# Side-chain changes in a nanobody against a bacterial acetyltransferase

The surface covered by the starting nanobody (VHH) lay mainly on an alanine-rich helix of the target, a bacterial acetyltransferase. It offered small nonpolar side chains for packing and an aspartate for hydrogen bonding.

Target sequence: MLETARLLLTPLTLEEDAAALFAIQSDPVVMRYWNHAPWTDLVQARDAIVADQAAQADGTLWKLGIRERDSGALVGTCMLFAVERDSRRGEIGYNLAASAQGKGYMTEALDGFIRHLFTVRGLRRLEAEIDPRNAASAKLLLRLGFQQEGLLRERWVVDGEISDSALYGLLAEDFQRARPAA

Starting nanobody: EVQLVESGGGVVQPGRSLRLSCAASGFTLSSYSMHWVRQAPGKGLEWIGNINPEGDTNYNPSLKSLVTISRDDSTNTLYLQMNSLRAEDTAIYYCAKLVVSYDGSSGYNPRLYWGKGTLVTVSS

Predicted starting complex, target first:
Amino acid sequence: MLETARLLLTPLTLEEDAAALFAIQSDPVVMRYWNHAPWTDLVQARDAIVADQAAQADGTLWKLGIRERDSGALVGTCMLFAVERDSRRGEIGYNLAASAQGKGYMTEALDGFIRHLFTVRGLRRLEAEIDPRNAASAKLLLRLGFQQEGLLRERWVVDGEISDSALYGLLAEDFQRARPAA
Amino acid sequence: EVQLVESGGGVVQPGRSLRLSCAASGFTLSSYSMHWVRQAPGKGLEWIGNINPEGDTNYNPSLKSLVTISRDDSTNTLYLQMNSLRAEDTAIYYCAKLVVSYDGSSGYNPRLYWGKGTLVTVSS
């Protein structure tokens, strides 16, 4: 579907990806700042791929596996959701396997994904919500041109733990002006 | 009370056709995207296809030529027509209502709520 210098961004399939997705989403380091616990059973990965397929058929989700071009290995995911059609905005989400961190992969994948969302999908604005303690994700969003636009105090209570949300926004006009070529 | 009740399963020979029904109560079926999924013995769920409120259908590419989804709004009933059945089509078949949470977080979680299912066994 989408290509970058080192990566292929293609839909997840139950036949090829359940085990690899489980390995990513069962890792407590990867899942530390997510709003749910790491997975503990492979069936969770299979069920999630099926639910994602259903949501994509409805047009409420667009989710891609991030794959190394040379090996074909699934190293992460990225997605578009919460699309508001009249305002042409949406929210992005992403994760990366711990073993794939430190290689610039997520910056590379999201640059290609965001460029597609602005130039082909015609969105005007993208949003991201992160735990403000997630310094790596904050640096990534800033590198991609997102700006922090707010902080929602005590937005989440997950397993009795309270956490804030930092809100980030990116406008298509600002992204294109700062990055005239990928 | 929201209920989905599947029926029409049973033992069928390879090559035959079968139509499954799903009676919905507690909600108007045509107001939601309705899906069929199946679970073969010892395997995870497999998505078959959907019909949206407008009547448009989408199918799993691996099954597209073998299945047809329809609904009857006057009886609040969803259907799955299956043709040229094979042993690998042996599964419990569920109709499902898609519910998606829009909490505005990395925790985006589409969910399928399904009934008790109906068993289809394809055996010679």

All structures and binding outcomes described here were computed, and none was measured. Residues are numbered sequentially along each chain rather than by an antibody scheme, and every change was made in the binder.

In the starting model, binder L98, P110 and L112 of CDR3 together covered target V50, A51, D52, A54 and A55. Binder H35 of CDR1 and the framework residues L45 and W47 rested on the same helix, while binder S33 and N50 hydrogen-bonded to target D58. Binder Y108 reached beyond the helix to target T60, L61 and F81. Each mutant was made from, and compared with, the best design so far, termed the incumbent.

## 1. N50T/L112R

N50T/L112R: a worse binder, by prediction. Binder N50 in CDR2 had hydrogen-bonded to target D58, and binder L112 had lain against target V50, A51 and A54. The mutant could not be placed reliably on the target. Threonine may have fallen short of the aspartate, or arginine may have brought an unpaired charge onto a nonpolar patch, but the effects were not separable. Neither change was kept.

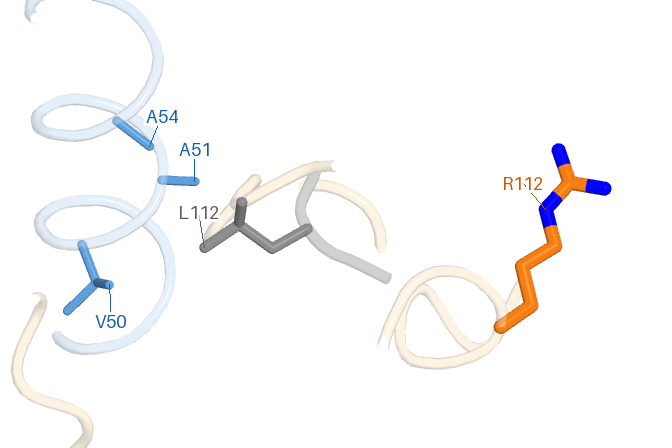
L112R near target V50, A51 and A54, with the mutant laid onto the earlier pose and the old side chain gray, the new one orange and target residues blue. Here and below, any dashes link polar atoms that lie close in one sampled model; some don't hold up in repeat predictions, and the text doesn't count them.

## 2. S33R/G104F

The binder was changed by S33R/G104F, and predicted binding was impaired. Binder S33 in CDR1 had hydrogen-bonded to target D58, whereas G104 in CDR3 had no consistent partner. No dependable complex emerged. Arginine can pair with aspartate, but both changes added considerable bulk, and either could have caused crowding. The starting design remained the incumbent.

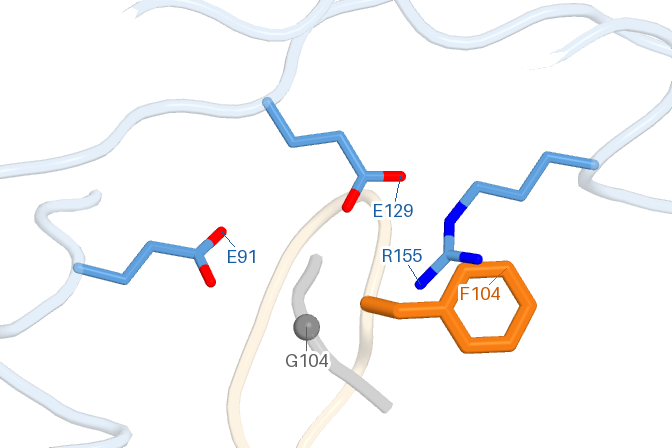
G104F near target E91, E129 and R155, with the mutant laid onto the earlier pose.

## 3. L98R

With L98R, predicted affinity diminished versus the incumbent. Binder L98 had rested on target A54 and A55, and with arginine there the binding geometry became uncertain. Alanine methyl groups cannot replace the water that a charged group loses on burial, which probably outweighed any attraction to nearby target D58. Leucine was retained.

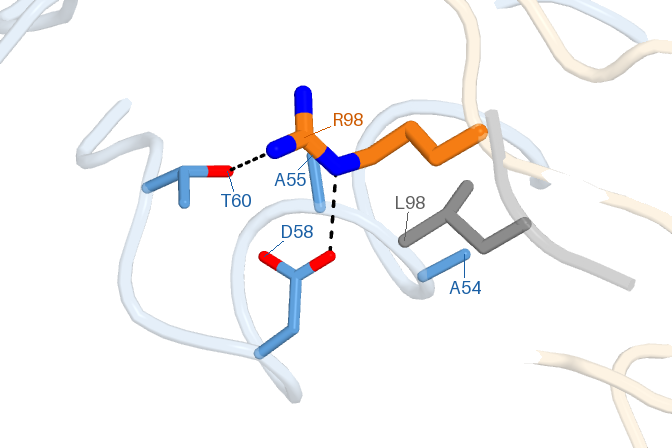
L98R beside target A54, A55, D58 and T60.

## 4. S33K/D103T

S33K/D103T: a poorer binder in the model. Lysine replaced the serine bonded to target D58, and threonine replaced a CDR3 aspartate that only grazed target E129 and W156. The mutant had no well-defined placement from which to read new contacts. A long lysine may have suited a close contact poorly despite its complementary charge, although D103T could also have contributed. Both were discarded.

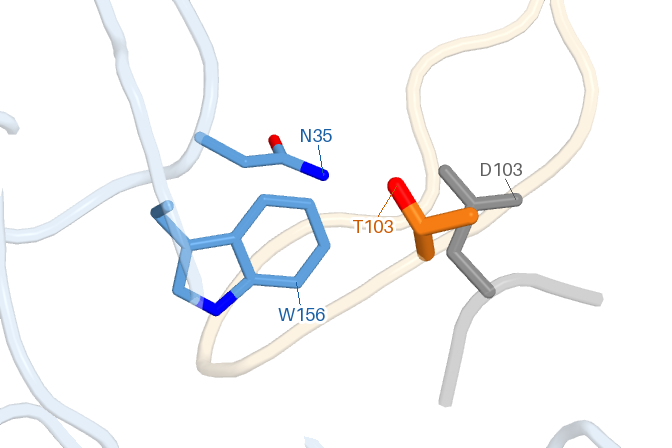
D103T beside target N35 and W156.

## 5. P110F

The change P110F was followed by impairment of computed binding. Binder P110 had fitted against target A51, D52 and A55, whereas the mutant found no convincing position. Proline is compact and restricts the backbone, so phenylalanine may have both crowded the interface and loosened CDR3. The incumbent stood.

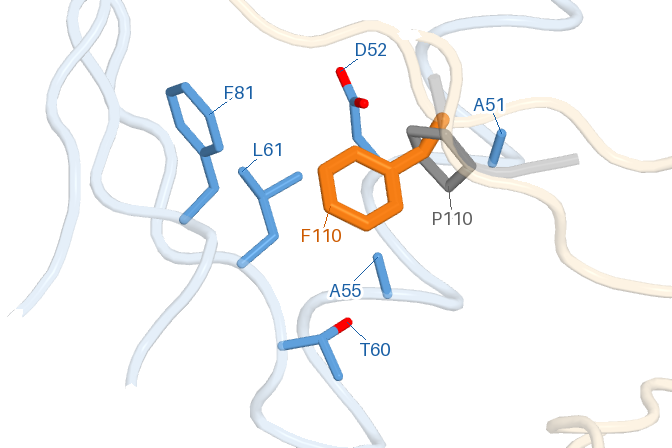
P110F among target A51, D52, A55, T60, L61 and F81.

## 6. G104D

With G104D, predicted affinity stayed about level with the incumbent. Where glycine had made no lasting contact, aspartate hydrogen-bonded to target W156 and S165 and lay against the tryptophan. Binder D103, S106 and Y108 also gained packing with target N35, W34 and A55, respectively. However, the new carboxylate sat close to target E129, and repulsion between like charges may have cancelled these gains. The change was not carried forward.

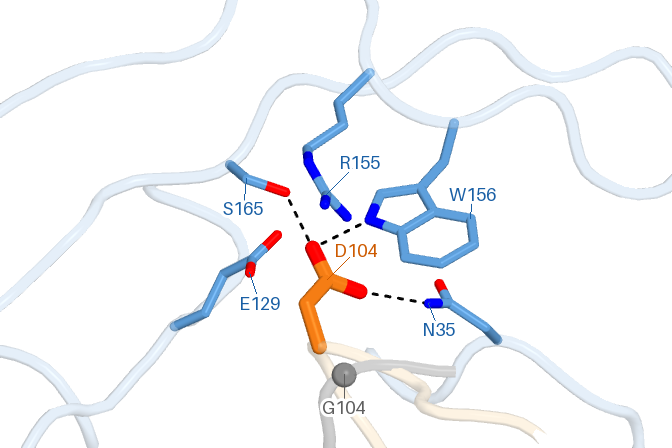
G104D near target N35, E129, R155, W156 and S165, with the old binder laid onto the new pose.

## 7. S33T/L98T

S33T/L98T: a weaker predicted binder. The original residues had supplied a hydrogen bond to target D58 and packing on target A54 and A55, respectively. The mutant's orientation was unresolved. Threonine branches next to the backbone, which could have misdirected the hydroxyl at binder position 33, and it offers less nonpolar reach than leucine at position 98. This pair did not distinguish the two explanations, and it was dropped.

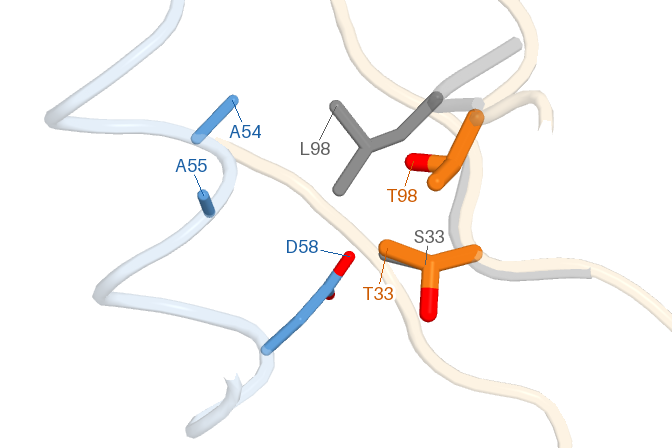
S33T/L98T near target A54, A55 and D58, with the mutant laid onto the earlier pose.

## 8. L98F

The binder received L98F, and modelled binding suffered. Leucine's packing on target A54 and A55 gave way to a complex too uncertain to interpret. Because phenylalanine is also nonpolar, hydrophobicity alone appeared insufficient here. Taken with L98R, the result suggested a space suited to leucine's size and shape, and leucine stayed.

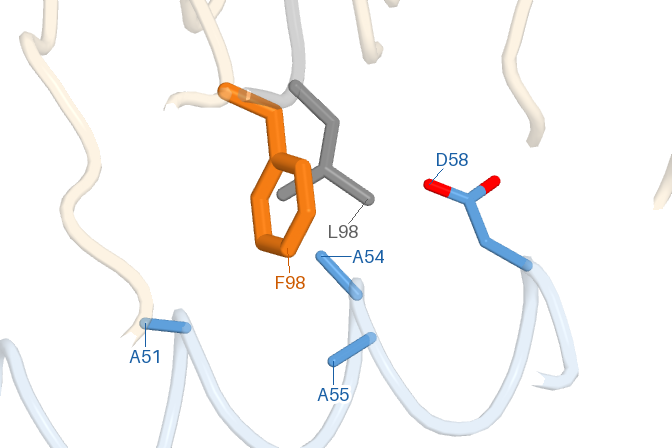
L98F beside target A51, A54, A55 and D58.

## 9. P110M

For P110M, computed affinity fell below that of the incumbent. No trustworthy arrangement replaced proline's contacts with target A51, D52 and A55. Methionine adapts to a surface more readily than phenylalanine, so its similar result pointed to a need for proline's compactness or backbone restraint. The change was rejected.

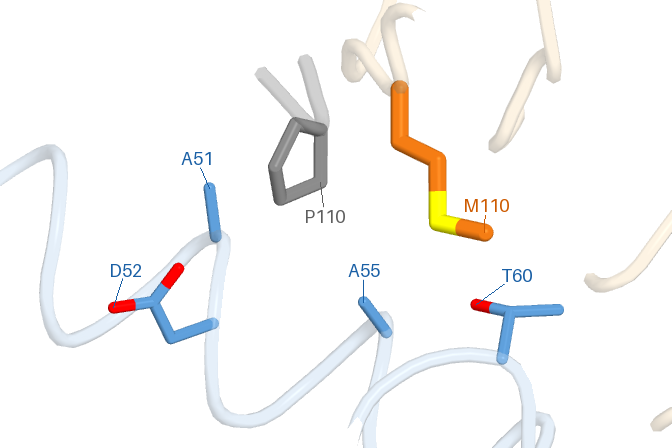
P110M near target A51, D52, A55 and T60, with the mutant laid onto the earlier pose.

## 10. S33T

S33T: expected to be a worse binder. Threonine preserved the hydroxyl group that serine offered to target D58, yet the mutant lacked a reliable binding mode. Tested alone, the extra methyl group was enough to do harm, possibly because a branched side chain fitted poorly beside the aspartate. The incumbent was unchanged.

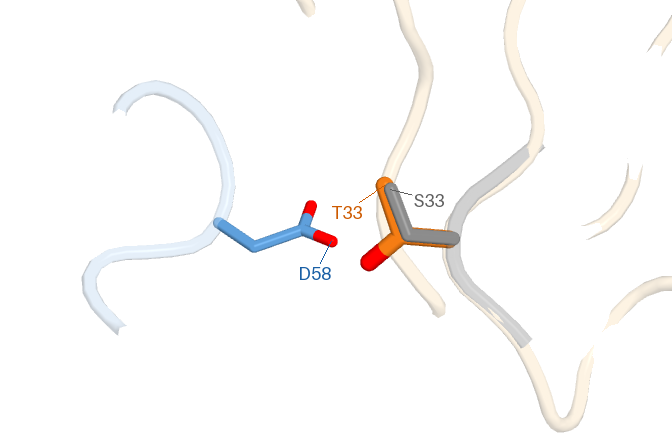
S33T near target D58, with the mutant laid onto the earlier pose.

## 11. P110R

The binder was altered by P110R, and what followed was weaker predicted binding. Proline had touched target D52 as well as A51 and A55, but no credible complex showed arginine pairing with that acid. As with phenylalanine and methionine, added size or lost rigidity was a plausible cause. Proline was kept.

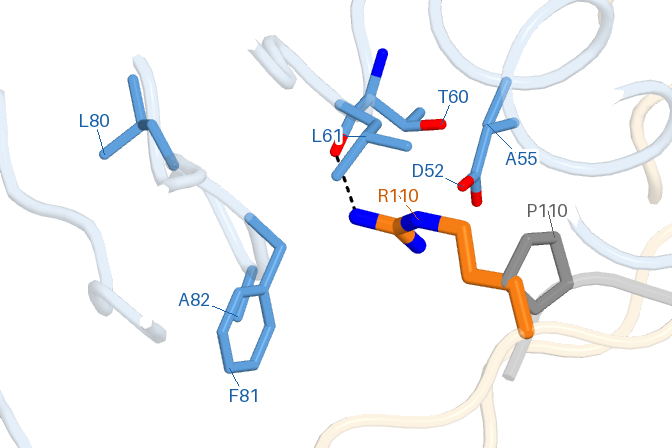
P110R among target D52, A55, T60, L61 and F81.

## 12. L112P

With L112P, modelled affinity declined relative to the incumbent. Binder L112 had spanned target V50, A51 and A54, and the mutant could not be positioned with any certainty. Proline has less reach and no backbone amide hydrogen, so it may have uncovered this patch or distorted the end of CDR3. It was not adopted.

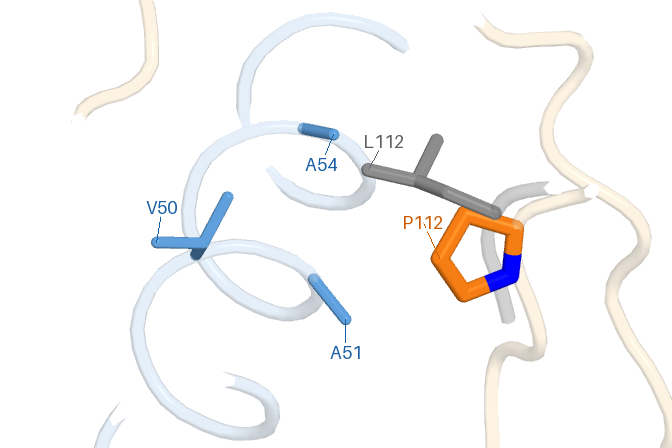
L112P beside target V50, A51 and A54.

## 13. S106R

S106R: a better binder, by prediction. Serine at this CDR3 position had made no persistent contact. Arginine formed a salt bridge with target D131 and lay along target E129, I130, D131 and W156. It also hydrogen-bonded to target S163 and S165 and to the backbone of target Y33 and D164.

The main chains of binder R106 and target N35 became hydrogen-bonded, and binder G107 and N109 gained bonds to the same asparagine. Arginine probably suited this site because its long side chain delivered a positive, hydrogen-donating group into an acidic region rich in acceptors, anchoring the loop away from the helix. This mutant became the incumbent.

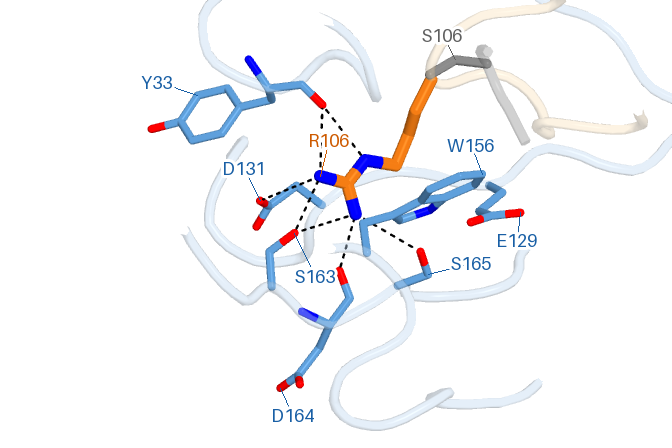
S106R among target Y33, E129, D131, W156, S163, D164 and S165.

## 14. L112F

The binder was changed by L112F, and a large enhancement of predicted binding followed. In the S106R incumbent, binder L112 touched only target A51, whereas phenylalanine covered target V50, A51 and A54. A broad, uncharged ring plausibly matched this shallow nonpolar surface better than leucine, proline or arginine. Leucine had reached the same residues in the starting design, so the contacts alone did not fully explain the size of the gain. S106R/L112F became the incumbent.

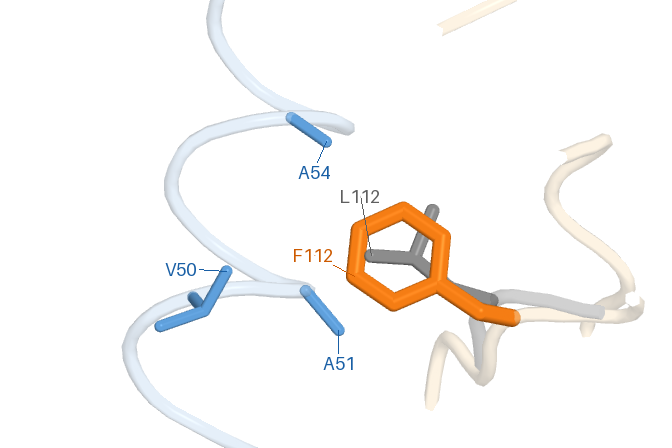
L112F beside target V50, A51 and A54.

## 15. T57K

For T57K, expected affinity diminished versus the incumbent. Neither threonine nor lysine at this CDR2 position engaged the target consistently. Elsewhere, the hydrogen bond from binder N109 to target N35 disappeared. An indirect effect was possible, but the contacts did not show how it would arise. Threonine was retained.

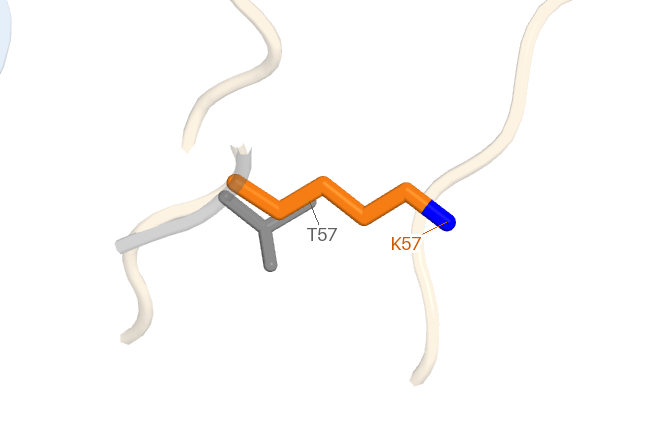
T57K, with no target residue close enough to be drawn.

## 16. P110Y

P110Y: a poorer binder, as computed. Tyrosine kept proline's contacts with target A51 and A55, added packing on target D52 and L61, and hydrogen-bonded to D52, as did binder Y108. However, binder N58 lost its bond to the backbone of target A57, and binder N109 lost its bond to target N35. The larger residue may have gained local contacts by shifting the rest of the interface. It was not kept.

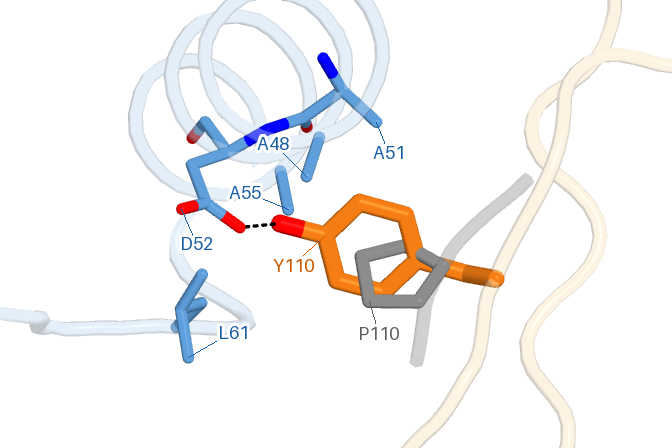
P110Y among target A48, A51, D52, A55 and L61.

## 17. S33P/S101D

The changes S33P/S101D were followed by enhancement of modelled binding. Binder P33 gave up serine's hydrogen bond to target D58 but still packed against it. In CDR3, S101 had only brushed target N35, and D101 had no regular partner. Binder N50 and N52 gained hydrogen bonds to the backbone of target A57, with N50 also packing on that residue.

Proline may have settled CDR1 and neighbouring CDR2 in a way that threonine had not, or aspartate may have influenced the shape of CDR3. Neither was tested alone, so the credit belonged to the pair. Both entered the incumbent.

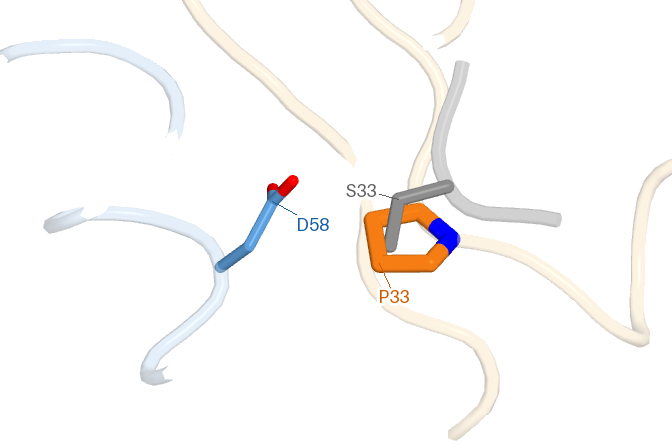
S33P beside target D58.

## 18. G107E

With G107E, predicted affinity dropped below the incumbent's. The backbone of binder G107 had hydrogen-bonded to target N35. Glutamate instead lay against target W34 and H36 and bonded to H36, while binder Y108 gained a bond to target T60. In exchange, binder R106 lost its main-chain bond to target N35, and binder N109 lost its bond to target H36. Glycine's conformational freedom probably helped the loop follow this stretch of the target, and glycine was kept.

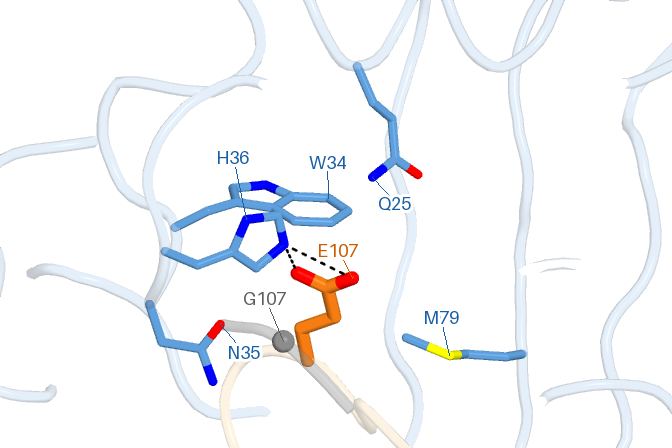
G107E among target Q25, W34, N35, H36 and M79.

## Final design and preferences of the target

The best design overall carried S33P/S101D/S106R/L112F. It was predicted to bind far better than the starting nanobody, and its interface was modelled with confidence.

Final sequence: EVQLVESGGGVVQPGRSLRLSCAASGFTLSSYPMHWVRQAPGKGLEWIGNINPEGDTNYNPSLKSLVTISRDDSTNTLYLQMNSLRAEDTAIYYCAKLVVDYDGSRGYNPRFYWGKGTLVTVSS

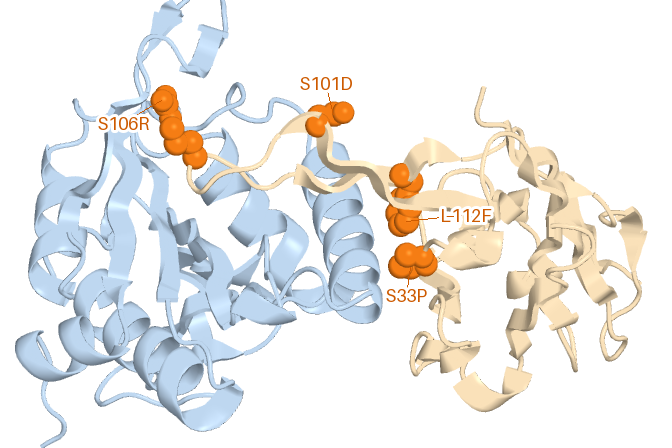
The whole final complex, with the target pale blue, the binder pale orange and side chains that differ from the start as orange spheres.

The predictions favored a binder that held both the alanine-rich helix and the acidic site around target D131. On the helix, they favored phenylalanine at binder position 112, leucine at 98 and proline at 110, with binder H35, L45 and W47 completing the packing. At the end of the helix, binder H35, N50, N52 and N58 supplied hydrogen bonds to target D58 or the backbone of A57. A hydrogen bond from binder position 33 was dispensable, at least when proline there was combined with D101.

At the acidic site, the predictions favored arginine at binder position 106, with glycine at 107. Around them, binder N109 bonded to target N35 and H36, and binder S105 to target E91 and E129. The aromatic rings of binder Y102 and Y108 packed near target W156 and F81, respectively.

The changes to avoid, on these predictions, were arginine or phenylalanine at binder position 98, larger residues at 110, proline at 112, threonine at 33, lysine at 57 and glutamate at 107. An acid placed beside target E129 brought no net benefit. Added contacts were favored where they matched the local chemistry and left the binder's other hydrogen bonds in place.